The binder covers a largely loop-built surface of a RidA family protein from an Actinomycetes bacterium. An aspartate-rich stretch dominates this site, alongside a few basic side chains and small hydrophobic patches.

Target sequence: MGKRGLGKVVHAGREMVWGKGAVAGGFVFLSGAEARADDTDDPVEGVAAQSELALERIKARLEEAGARLDDVVKFVWYLTDRALEQEFYAARDGWLARHAPKLLAERSYASTLLIVGLAKPEMLVEIDCIAWLGVDSRG

Starting antibody Fv: VH: QVQLQQSGAELSKPGASVKMSCKASGYTFTSYVIHWIKQRPGQGLEWIGYILPYNGKTEYNQNFKDKATLTADKSSSTAYMELSSLTSEDSAVYYCARFSTTRSYWGQGTTLTVSS VL: DIQLTQSPSSLAVSAGDNVTMSCKSSQSLFDYDEDTFLLAWYQQKPGQSPKLLIYWFDDRASGVPDRFTGSGSGTDFTLTISRVQVEDLAIYYCHQDYSGDTFGGGTKLEIK

In silico complex, binder last:
Amino acid sequence: MGKRGLGKVVHAGREMVWGKGAVAGGFVFLSGAEARADDTDDPVEGVAAQSELALERIKARLEEAGARLDDVVKFVWYLTDRALEQEFYAARDGWLARHAPKLLAERSYASTLLIVGLAKPEMLVEIDCIAWLGVDSRG
Amino acid sequence: QVQLQQSGAELSKPGASVKMSCKASGYTFTSYVIHWIKQRPGQGLEWIGYILPYNGKTEYNQNFKDKATLTADKSSSTAYMELSSLTSEDSAVYYCARFSTTRSYWGQGTTLTVSS
Amino acid sequence: DIQLTQSPSSLAVSAGDNVTMSCKSSQSLFDYDEDTFLLAWYQQKPGQSPKLLIYWFDDRASGVPDRFTGSGSGTDFTLTISRVQVEDLAIYYCHQDYSGDTFGGGTKLEIK
């Protein structure tokens, strides 16, 4: 089984050199999901909304790869300020409770949270993940 | 229609402080940084710093760290800049601005005159 | 600090001429997330606030005539105005937001 790309990321109408992700060896590797408006490239308001939009984008990209949120084995969460953690946790866990309650309840994924700088000062959160497609994705 | 409305002209004495305002409308004030820019008569644009009203985080041009203080009031959608220890070199037009990737929005400018 | 050096400091041309002005950055402005250079060009007409012309070194802002063209490579960036018109009388500034924010010193365009 070979490597398969998921297509290119587009920011404000320009194709990036990076793809949305890749599928290889039964795993899905996603590029970091950002919470920018498609038309202006501006971040949306606040860490709760940015987290939800980034997670919606992850969900959509997983579906393009033939995966579901329940297939995620690793999340990496990037925040720009430690003070944002509690609002981020509330938004993330609320969103996961609605869209992937089994994943949330079972805690069947690895998790890393980092405090880092991001591309724009208004960006508060970025999220990446790895998913596993299971035995039926192996030829 | 994004608008940035700045406070009126200021006349100040050397050694004093002045606080000018920039009231935002037409967008979510807390989600976007407000930049401040200085332009002395007949001179170019000089970046002072920015503030993100969401959490009050600031970044300053090193030349202005001891001169300018940026604050924001979320309830009135207003950003403020205070300039301290005024000298004649502080006489300028001061702009507030919001820079988007594909657009920019500028206030009309506040003229500060520092004279003895 | 990233420094932007503009040249020339001023130029005077006749209406209908083509003009070129330069902005040189002290370091790369390439951003891998945006896959572009984070350099913009602004036009400031007398008595007015600056107006965005070009973003991401070569993308024209909405409503900007196609006679304004941005280009560049490495650390060297160029604004070209073809068929200059009387209303193009202004000072033109480059701006970077890759690391902090910096404006160039400006190029004053005069129409004879």
């Amino acid at each position: 089984m070979g490597k398969r790309g998921l297509g290119k990321v587009v920011h404000a109408g320009r194709e990036m050199v990076w793809g949305k992700g890749a599928v290889a060896g039964g795993f899905v590797f996603l590029s970091g999901a950002e919470a920018r408006a498609d038309d202006t490239d501006d971040p949306v308001e606040g860490v709760a909304a940015q987290s939800e939009l980034a997670l919606e984008r992850i969900k959509a990209r997983l579906e393009e790869a033939g995966a579901r949120l329940d297939d995620v084995v690793k999340f990496v969460w990037y925040l720009t300020d430690r003070a944002l953690e509690q609002e981020f946790y509330a938004a993330r866990d609320g969103w996961l409770a609605r869209h992937a309650p089994k994943l949330l309840a079972e805690r069947s994924y690895a998790s890393t949270l980092l405090i880092v700088g991001l591309a724009k000062p208004e960006m508060l959160v970025e999220i990446d993940c790895i998913a596993w497609l299971g035995v039926d994705s192996r030829g | 229609q994004v608008q940035l409305q700045q406070s009126g002209a200021e006349l100040s004495k050397p050694g004093a402080s002045v606080k000018m305002s920039c009231k935002a409308s037409g967008y979510t004030f807390t989600s976007y940084v407000i930049h401040w820019i200085k332009q002395r008569p007949g001179q170019g644009l000089e970046w002072i710093g920015y503030i993100l009203p969401y959490n009050g985080k600031t970044e300053y041009n090193q030349n202005f760290k001891d001169k300018a203080t940026l604050t924001a009031d979320k309830s009135s959608s207003t950003a403020y800049m205070e300039l301290s220890s005024l000298t004649s070199e502080d006489s300028a037009v001061y702009y507030c601005a919001r820079f988007s990737t594909t657009r920019s929005y500028w206030g009309q400018g506040t003229t500060l005159t520092v004279s003895s | 600090d990233i420094q932007l050096t503009q040249s020339p400091s001023s130029l005077a041309v006749s209406a209908g001429d083509n003009v070129t002005m330069s902005c040189k950055s002290s370091q790369s402005l390439f951003d891998y997330d945006e896959d572009t250079f984070l350099l913009a060009w602004y036009q400031q007409k007398p008595g007015q606030s600056p107006k965005l012309l070009i973003y991401w070194f070569d993308d024209r802002a909405s409503g900007v005539p196609d006679r304004f063209t941005g280009s560049g490579s490495g650390t060297d960036f160029t604004l070209t105005i073809s068929r200059v018109q009387v209303e193009d009388l202004a000072i033109y500034y480059c701006h970077q937001d890759y690391s902090g924010d910096t404006f160039g010193g400006g190029t004053k365009l005069e129409i004879k």

All structures and effects described here were predicted, and none rests on a binding measurement. Binder residues are labelled HC (heavy chain) or LC (light chain), and unlabelled residues belong to the target. Numbering is sequential along each chain. Each design was made from, and compared with, the best so far, called the reference.

## Design 1

HC Y32H + HC V33A + HC Y50H + LC Y32A altered the contacts around Pro121 and Glu122. HC Tyr32 had touched Asp42, Pro43 and Glu122, HC Val33 Pro121 and Glu122, and HC Tyr50 Pro121, while LC Tyr32 grazed Trp18. Predicted binding was weaker. No reliable structure emerged, but the smaller side chains may have left this patch poorly covered.

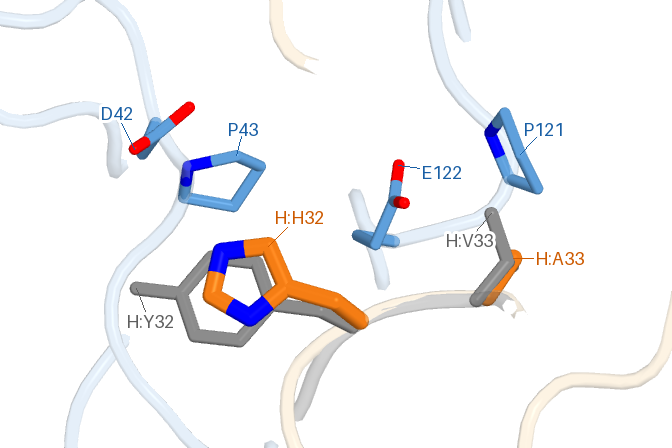
HC Y32H + HC V33A near Asp42, Pro43, Pro121 and Glu122, with old side chains gray, new ones orange and target residues blue. Throughout, dashed lines are the polar contacts of just the one model drawn; the text goes by what most predictions agree on, which may be fewer bonds.

## Design 2

HC S31M + LC D59E lengthened a serine lying against Glu45 and an aspartate salt-bridged to Arg14. The pair was predicted to diminish binding. The new contacts were uncertain, though either longer side chain could have fitted poorly.

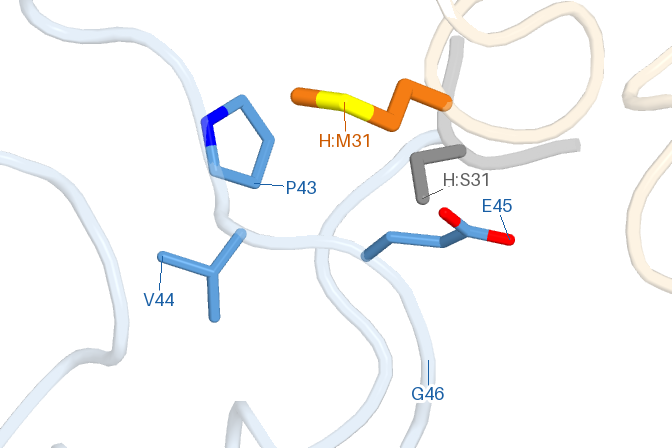
HC S31M beside Pro43, Val44, Glu45 and Gly46.

## Design 3

In HC V33L + HC T102S + LC E34Y + LC D101Y, the valine had rested on Pro121 and Glu122, and the glutamate had bonded to His11 and Arg36. HC Thr102 only brushed Thr40, and LC Asp101 had no steady contact. The combination was expected to hurt. Leucine may have crowded Pro121, but no dependable structure showed this.

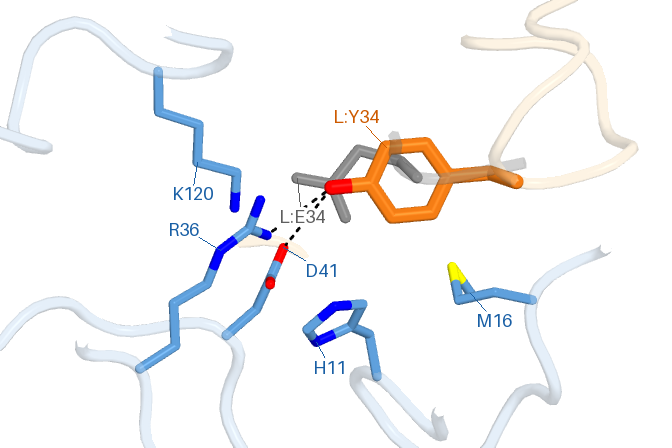
LC E34Y among His11, Met16, Arg36, Asp41 and Lys120.

## Design 4

HC S31R + HC Y50L + HC R98K + HC R103K changed residues that had, respectively, touched Glu45, covered Pro121, salt-bridged Asp42 and grazed Thr40. Predicted binding was much weaker, and the binder could not be placed reliably. Lysine keeps arginine's charge but not its hydrogen-bonding geometry, which may have mattered alongside the lost ring and the added bulk at HC position 31.

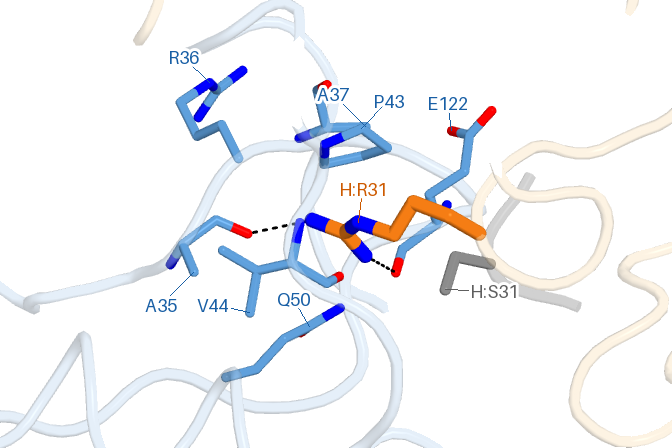
HC S31R near Arg36, Pro43, Val44 and Glu122.

## Design 5

HC Y32R + LC E34Y replaced the tyrosine contacting Asp42, Glu122 and the Pro43 backbone, and the glutamate that bonded to His11 and Arg36 but lay near Asp41. The pair was predicted to boost binding, and this design became the reference.

HC Arg32 kept the Pro43 hydrogen bond and the Glu122 contact, while LC Tyr34 lay against Met16 and hydrogen-bonded to Arg36. LC Asp33 gained a backbone bond to Val17, although LC Thr36 lost its bond to Arg14 and LC Trp56 left His11. Both mutations probably suited the acidic surface, by adding positive charge and removing negative charge. LC E34Y had also appeared in design 3, so it did not ensure a gain.

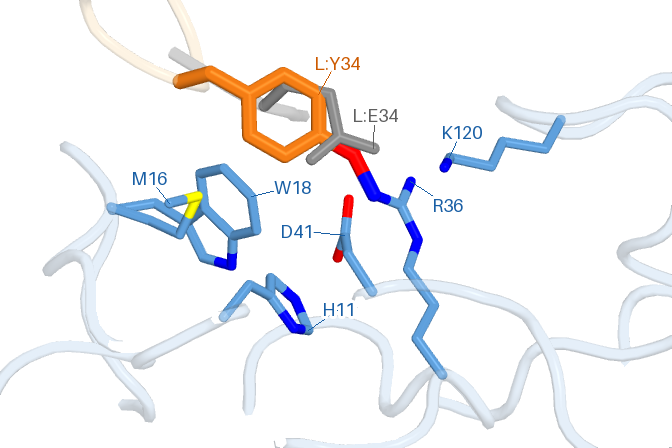
LC E34Y with His11, Met16, Trp18, Arg36 and Asp41.

## Design 6

HC Y54K + HC T101D introduced charges where the tyrosine had covered Leu84 and Leu124 and bonded to Glu87, and where the threonine had bonded to Lys120. A large loss of binding was predicted. The geometry was unresolved, but potential charge pairing may have been a poor substitute for a ring against the leucines.

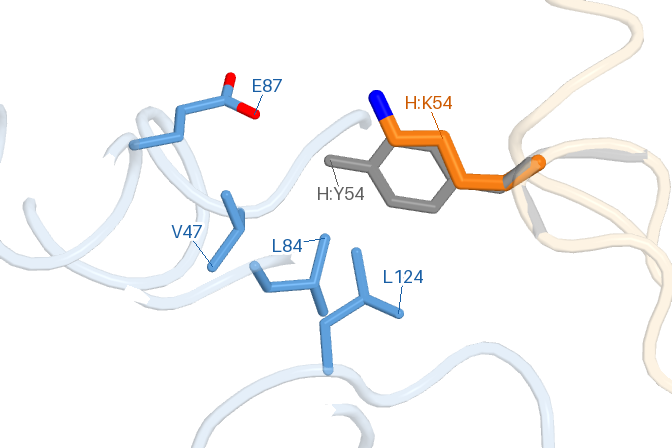
HC Y54K near Val47, Leu84, Glu87 and Leu124.

## Design 7

LC D33E + LC D35A changed neighbouring aspartates, the first touching Trp18 and the Val17 backbone, the second resting on Val17. Predicted binding was essentially unchanged, and the reference stayed. LC Glu33 still met Trp18, without the backbone bond, and LC Ala35 still met Val17, suggesting little need for these particular side chains.

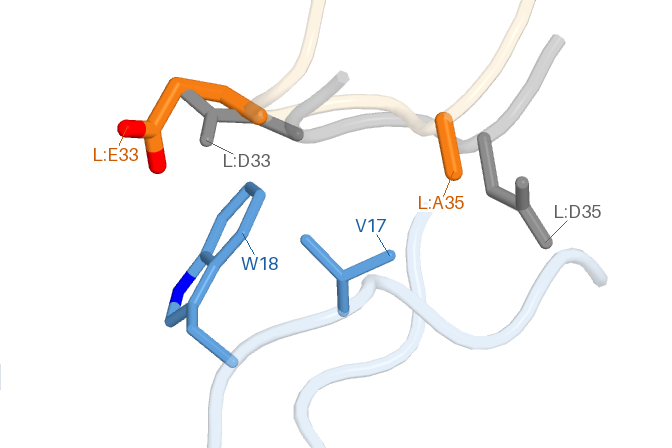
LC D33E + LC D35A beside Val17 and Trp18.

## Design 8

HC S100K + LC D58W enlarged residues that had only skimmed Asp42 and Arg14, respectively. The mutations were expected to hurt considerably. No trustworthy structure explained why, although slight contact need not mean room for a bulky replacement.

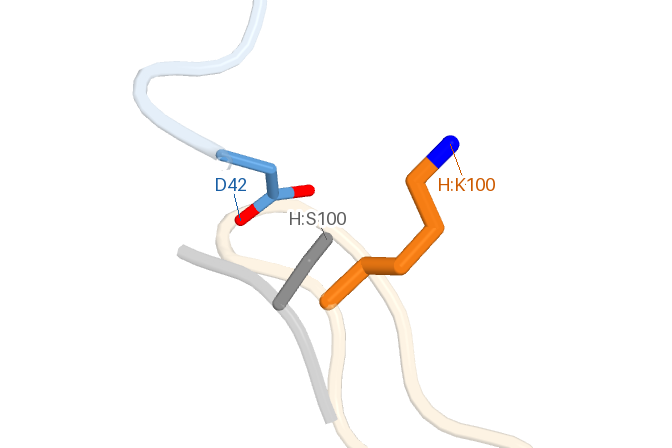
HC S100K beside Asp42.

## Design 9

HC Y54D + HC R98G + HC S100T + LC Y34A spanned the site. HC Tyr54 had engaged Leu84, Leu124 and Glu87, HC Arg98 had salt-bridged Asp42, which HC Ser100 grazed, and LC Tyr34 had contacted Met16 and Arg36. Predicted binding was far weaker. The complex was poorly defined, but stripping away both rings and the arginine probably removed too much contact.

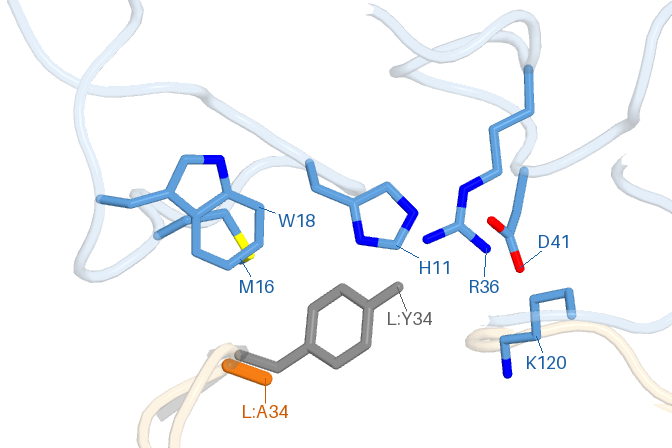
LC Y34A near His11, Met16, Trp18 and Arg36.

## Design 10

HC L52F + HC S100D replaced a leucine against Glu122 and the serine that brushed Asp42. Predicted binding was stronger, and both mutations were carried forward.

HC Phe52 reached Pro121 as well as Glu122, whereas HC Asp100 had no stable partner. HC Thr30, HC Ser31 and HC Arg32 gained contacts with Glu45, Pro43 and Ala37, respectively, while HC Tyr54 lost its Glu87 hydrogen bond and HC Arg98 its Asp42 salt bridge. Aromatic rings pack well against proline, a plausible explanation, although neither mutation was tested alone.

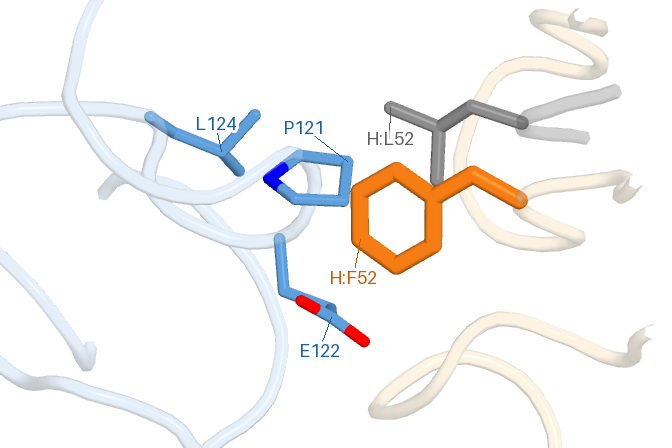
HC L52F with Pro121, Glu122 and Leu124.

## Design 11

HC S31K + HC Y50S + HC R98L + LC Y32W altered, in order, a contact with Pro43, packing against Pro121, a hydrogen bond to the Asp41 backbone and a faint touch on Val17. The set was predicted to diminish binding sharply and gave no reliable structure. Design 4 had changed the same HC positions, suggesting that at least one favored its original residue.

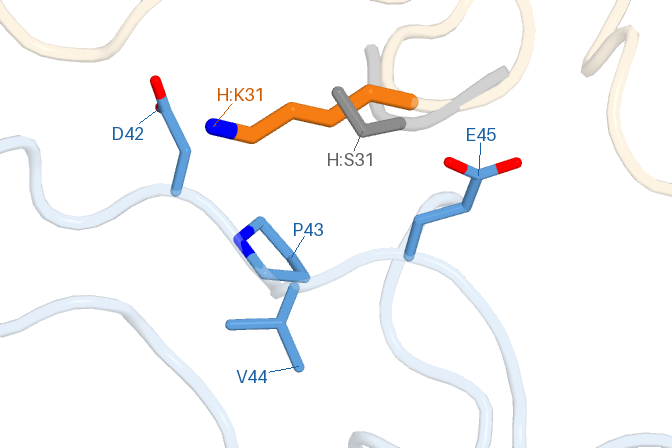
HC S31K beside Asp42, Pro43, Val44 and Glu45.

## Design 12

HC T102V + LC Y34S replaced a threonine grazing Ala12 and a tyrosine that touched Met16 and bonded to Arg14, Arg36 and Asp38. The pair was expected neither to help nor to hurt, and was not kept. HC Val102 settled against Ala12, LC Ser34 retained only Met16, and LC Trp56 regained His11. The added packing may have offset the lost hydrogen bonds, or those bonds may have contributed little.

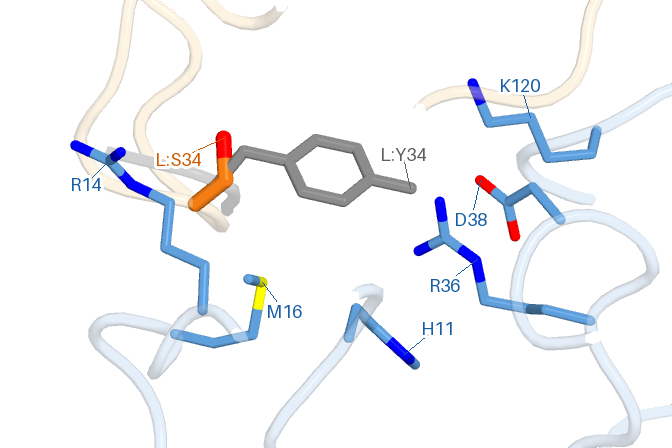
LC Y34S among His11, Arg14, Met16, Arg36 and Asp38.

## Design 13

HC T102S + LC D31S + LC L38E + LC D58E changed the threonine that brushed Ala12 and three LC residues without steady contacts. Together the mutations were expected to help, and this design became the reference.

HC Ser102 hydrogen-bonded to Asp39, LC Glu38 formed a salt bridge with Lys120, and LC Glu58 formed one with Arg14. LC Ser31 remained unengaged. HC Val2, HC Tyr27 and HC Arg98 gained contacts along Thr40 to Asp42, while LC Asp33 released Val17 and Trp18 and LC Thr36 lost its packing against Arg14. The new charge pairs and closer fit to the acidic loop probably outweighed those losses, though individual contributions were not separable.

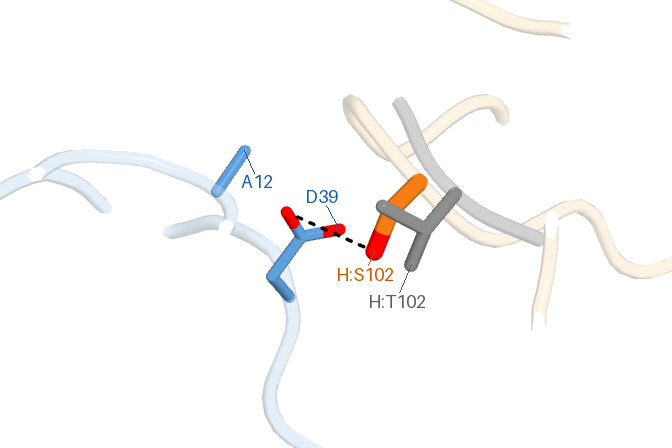
HC T102S near Ala12 and Asp39.

## Design 14

HC T30L + HC R32E + HC S102R + HC Y105P changed partners of acidic residues. HC Arg32 had salt-bridged Asp38 and Glu122, while HC Thr30, HC Ser102 and HC Tyr105 had hydrogen-bonded to Glu45, Asp39 and Asp41, respectively. Much weaker binding was predicted. The new contacts could not be established, but repulsion from the charge reversal, lost hydrogen bonds and loop distortion by proline were all plausible causes.

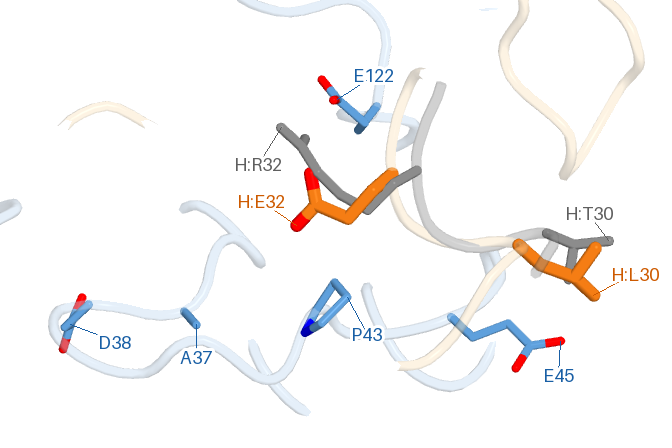
HC R32E + HC T30L near Ala37, Asp38, Pro43, Glu45 and Glu122.

## Final design and target preferences

Design 13 was the best overall, carrying HC Y32R + HC L52F + HC S100D + HC T102S + LC D31S + LC E34Y + LC L38E + LC D58E. Its predicted binding was far stronger than that of the starting Fv, with moderate confidence in the modelled interface.

Final sequence: VH: QVQLQQSGAELSKPGASVKMSCKASGYTFTSRVIHWIKQRPGQGLEWIGYIFPYNGKTEYNQNFKDKATLTADKSSSTAYMELSSLTSEDSAVYYCARFDTSRSYWGQGTTLTVSS VL: DIQLTQSPSSLAVSAGDNVTMSCKSSQSLFSYDYDTFELAWYQQKPGQSPKLLIYWFEDRASGVPDRFTGSGSGTDFTLTISRVQVEDLAIYYCHQDYSGDTFGGGTKLEIK

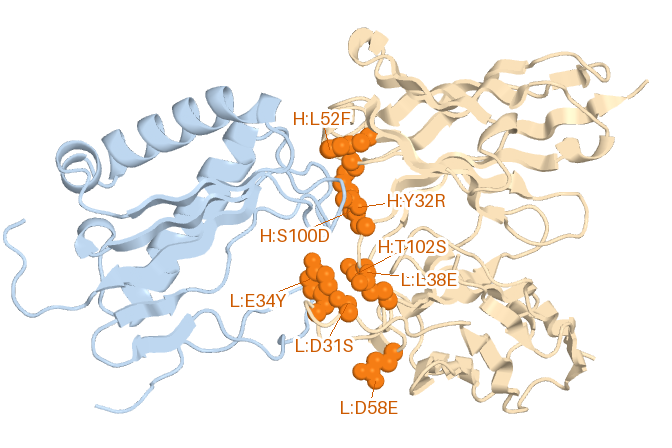
The final complex, with the target pale blue, the binder pale orange and mutated side chains as orange spheres.

The predictions favored matching charge locally. The acidic loop from Asp38 to Glu45 was met by HC Arg32, HC Arg98 and HC Arg103, and by hydroxyl-bearing residues such as HC Thr30, HC Thr101, HC Ser102 and HC Tyr105. HC Asp100 was an exception, tolerated near Asp38 and Asp39. Basic residues took carboxylates, with LC Glu58 and LC Asp59 at Arg14, and LC Glu38 and LC Asp97 at Lys120.

Packing relied on HC Val33 and the aromatic HC Tyr50 and HC Phe52 around Pro121, HC Tyr54 over Leu84 and Leu124, and LC Trp56 against His11 and Arg14. LC positions 33 to 35 appeared more permissive.

Because mutations always came in groups, the cautions remain inferences. The predictions favored keeping HC Ser31 small and retaining HC Val33 and HC Arg98. They disfavored removing the rings at HC positions 50 and 54, placing an acid at HC position 32, and adding bulky side chains at HC position 100 and LC position 58.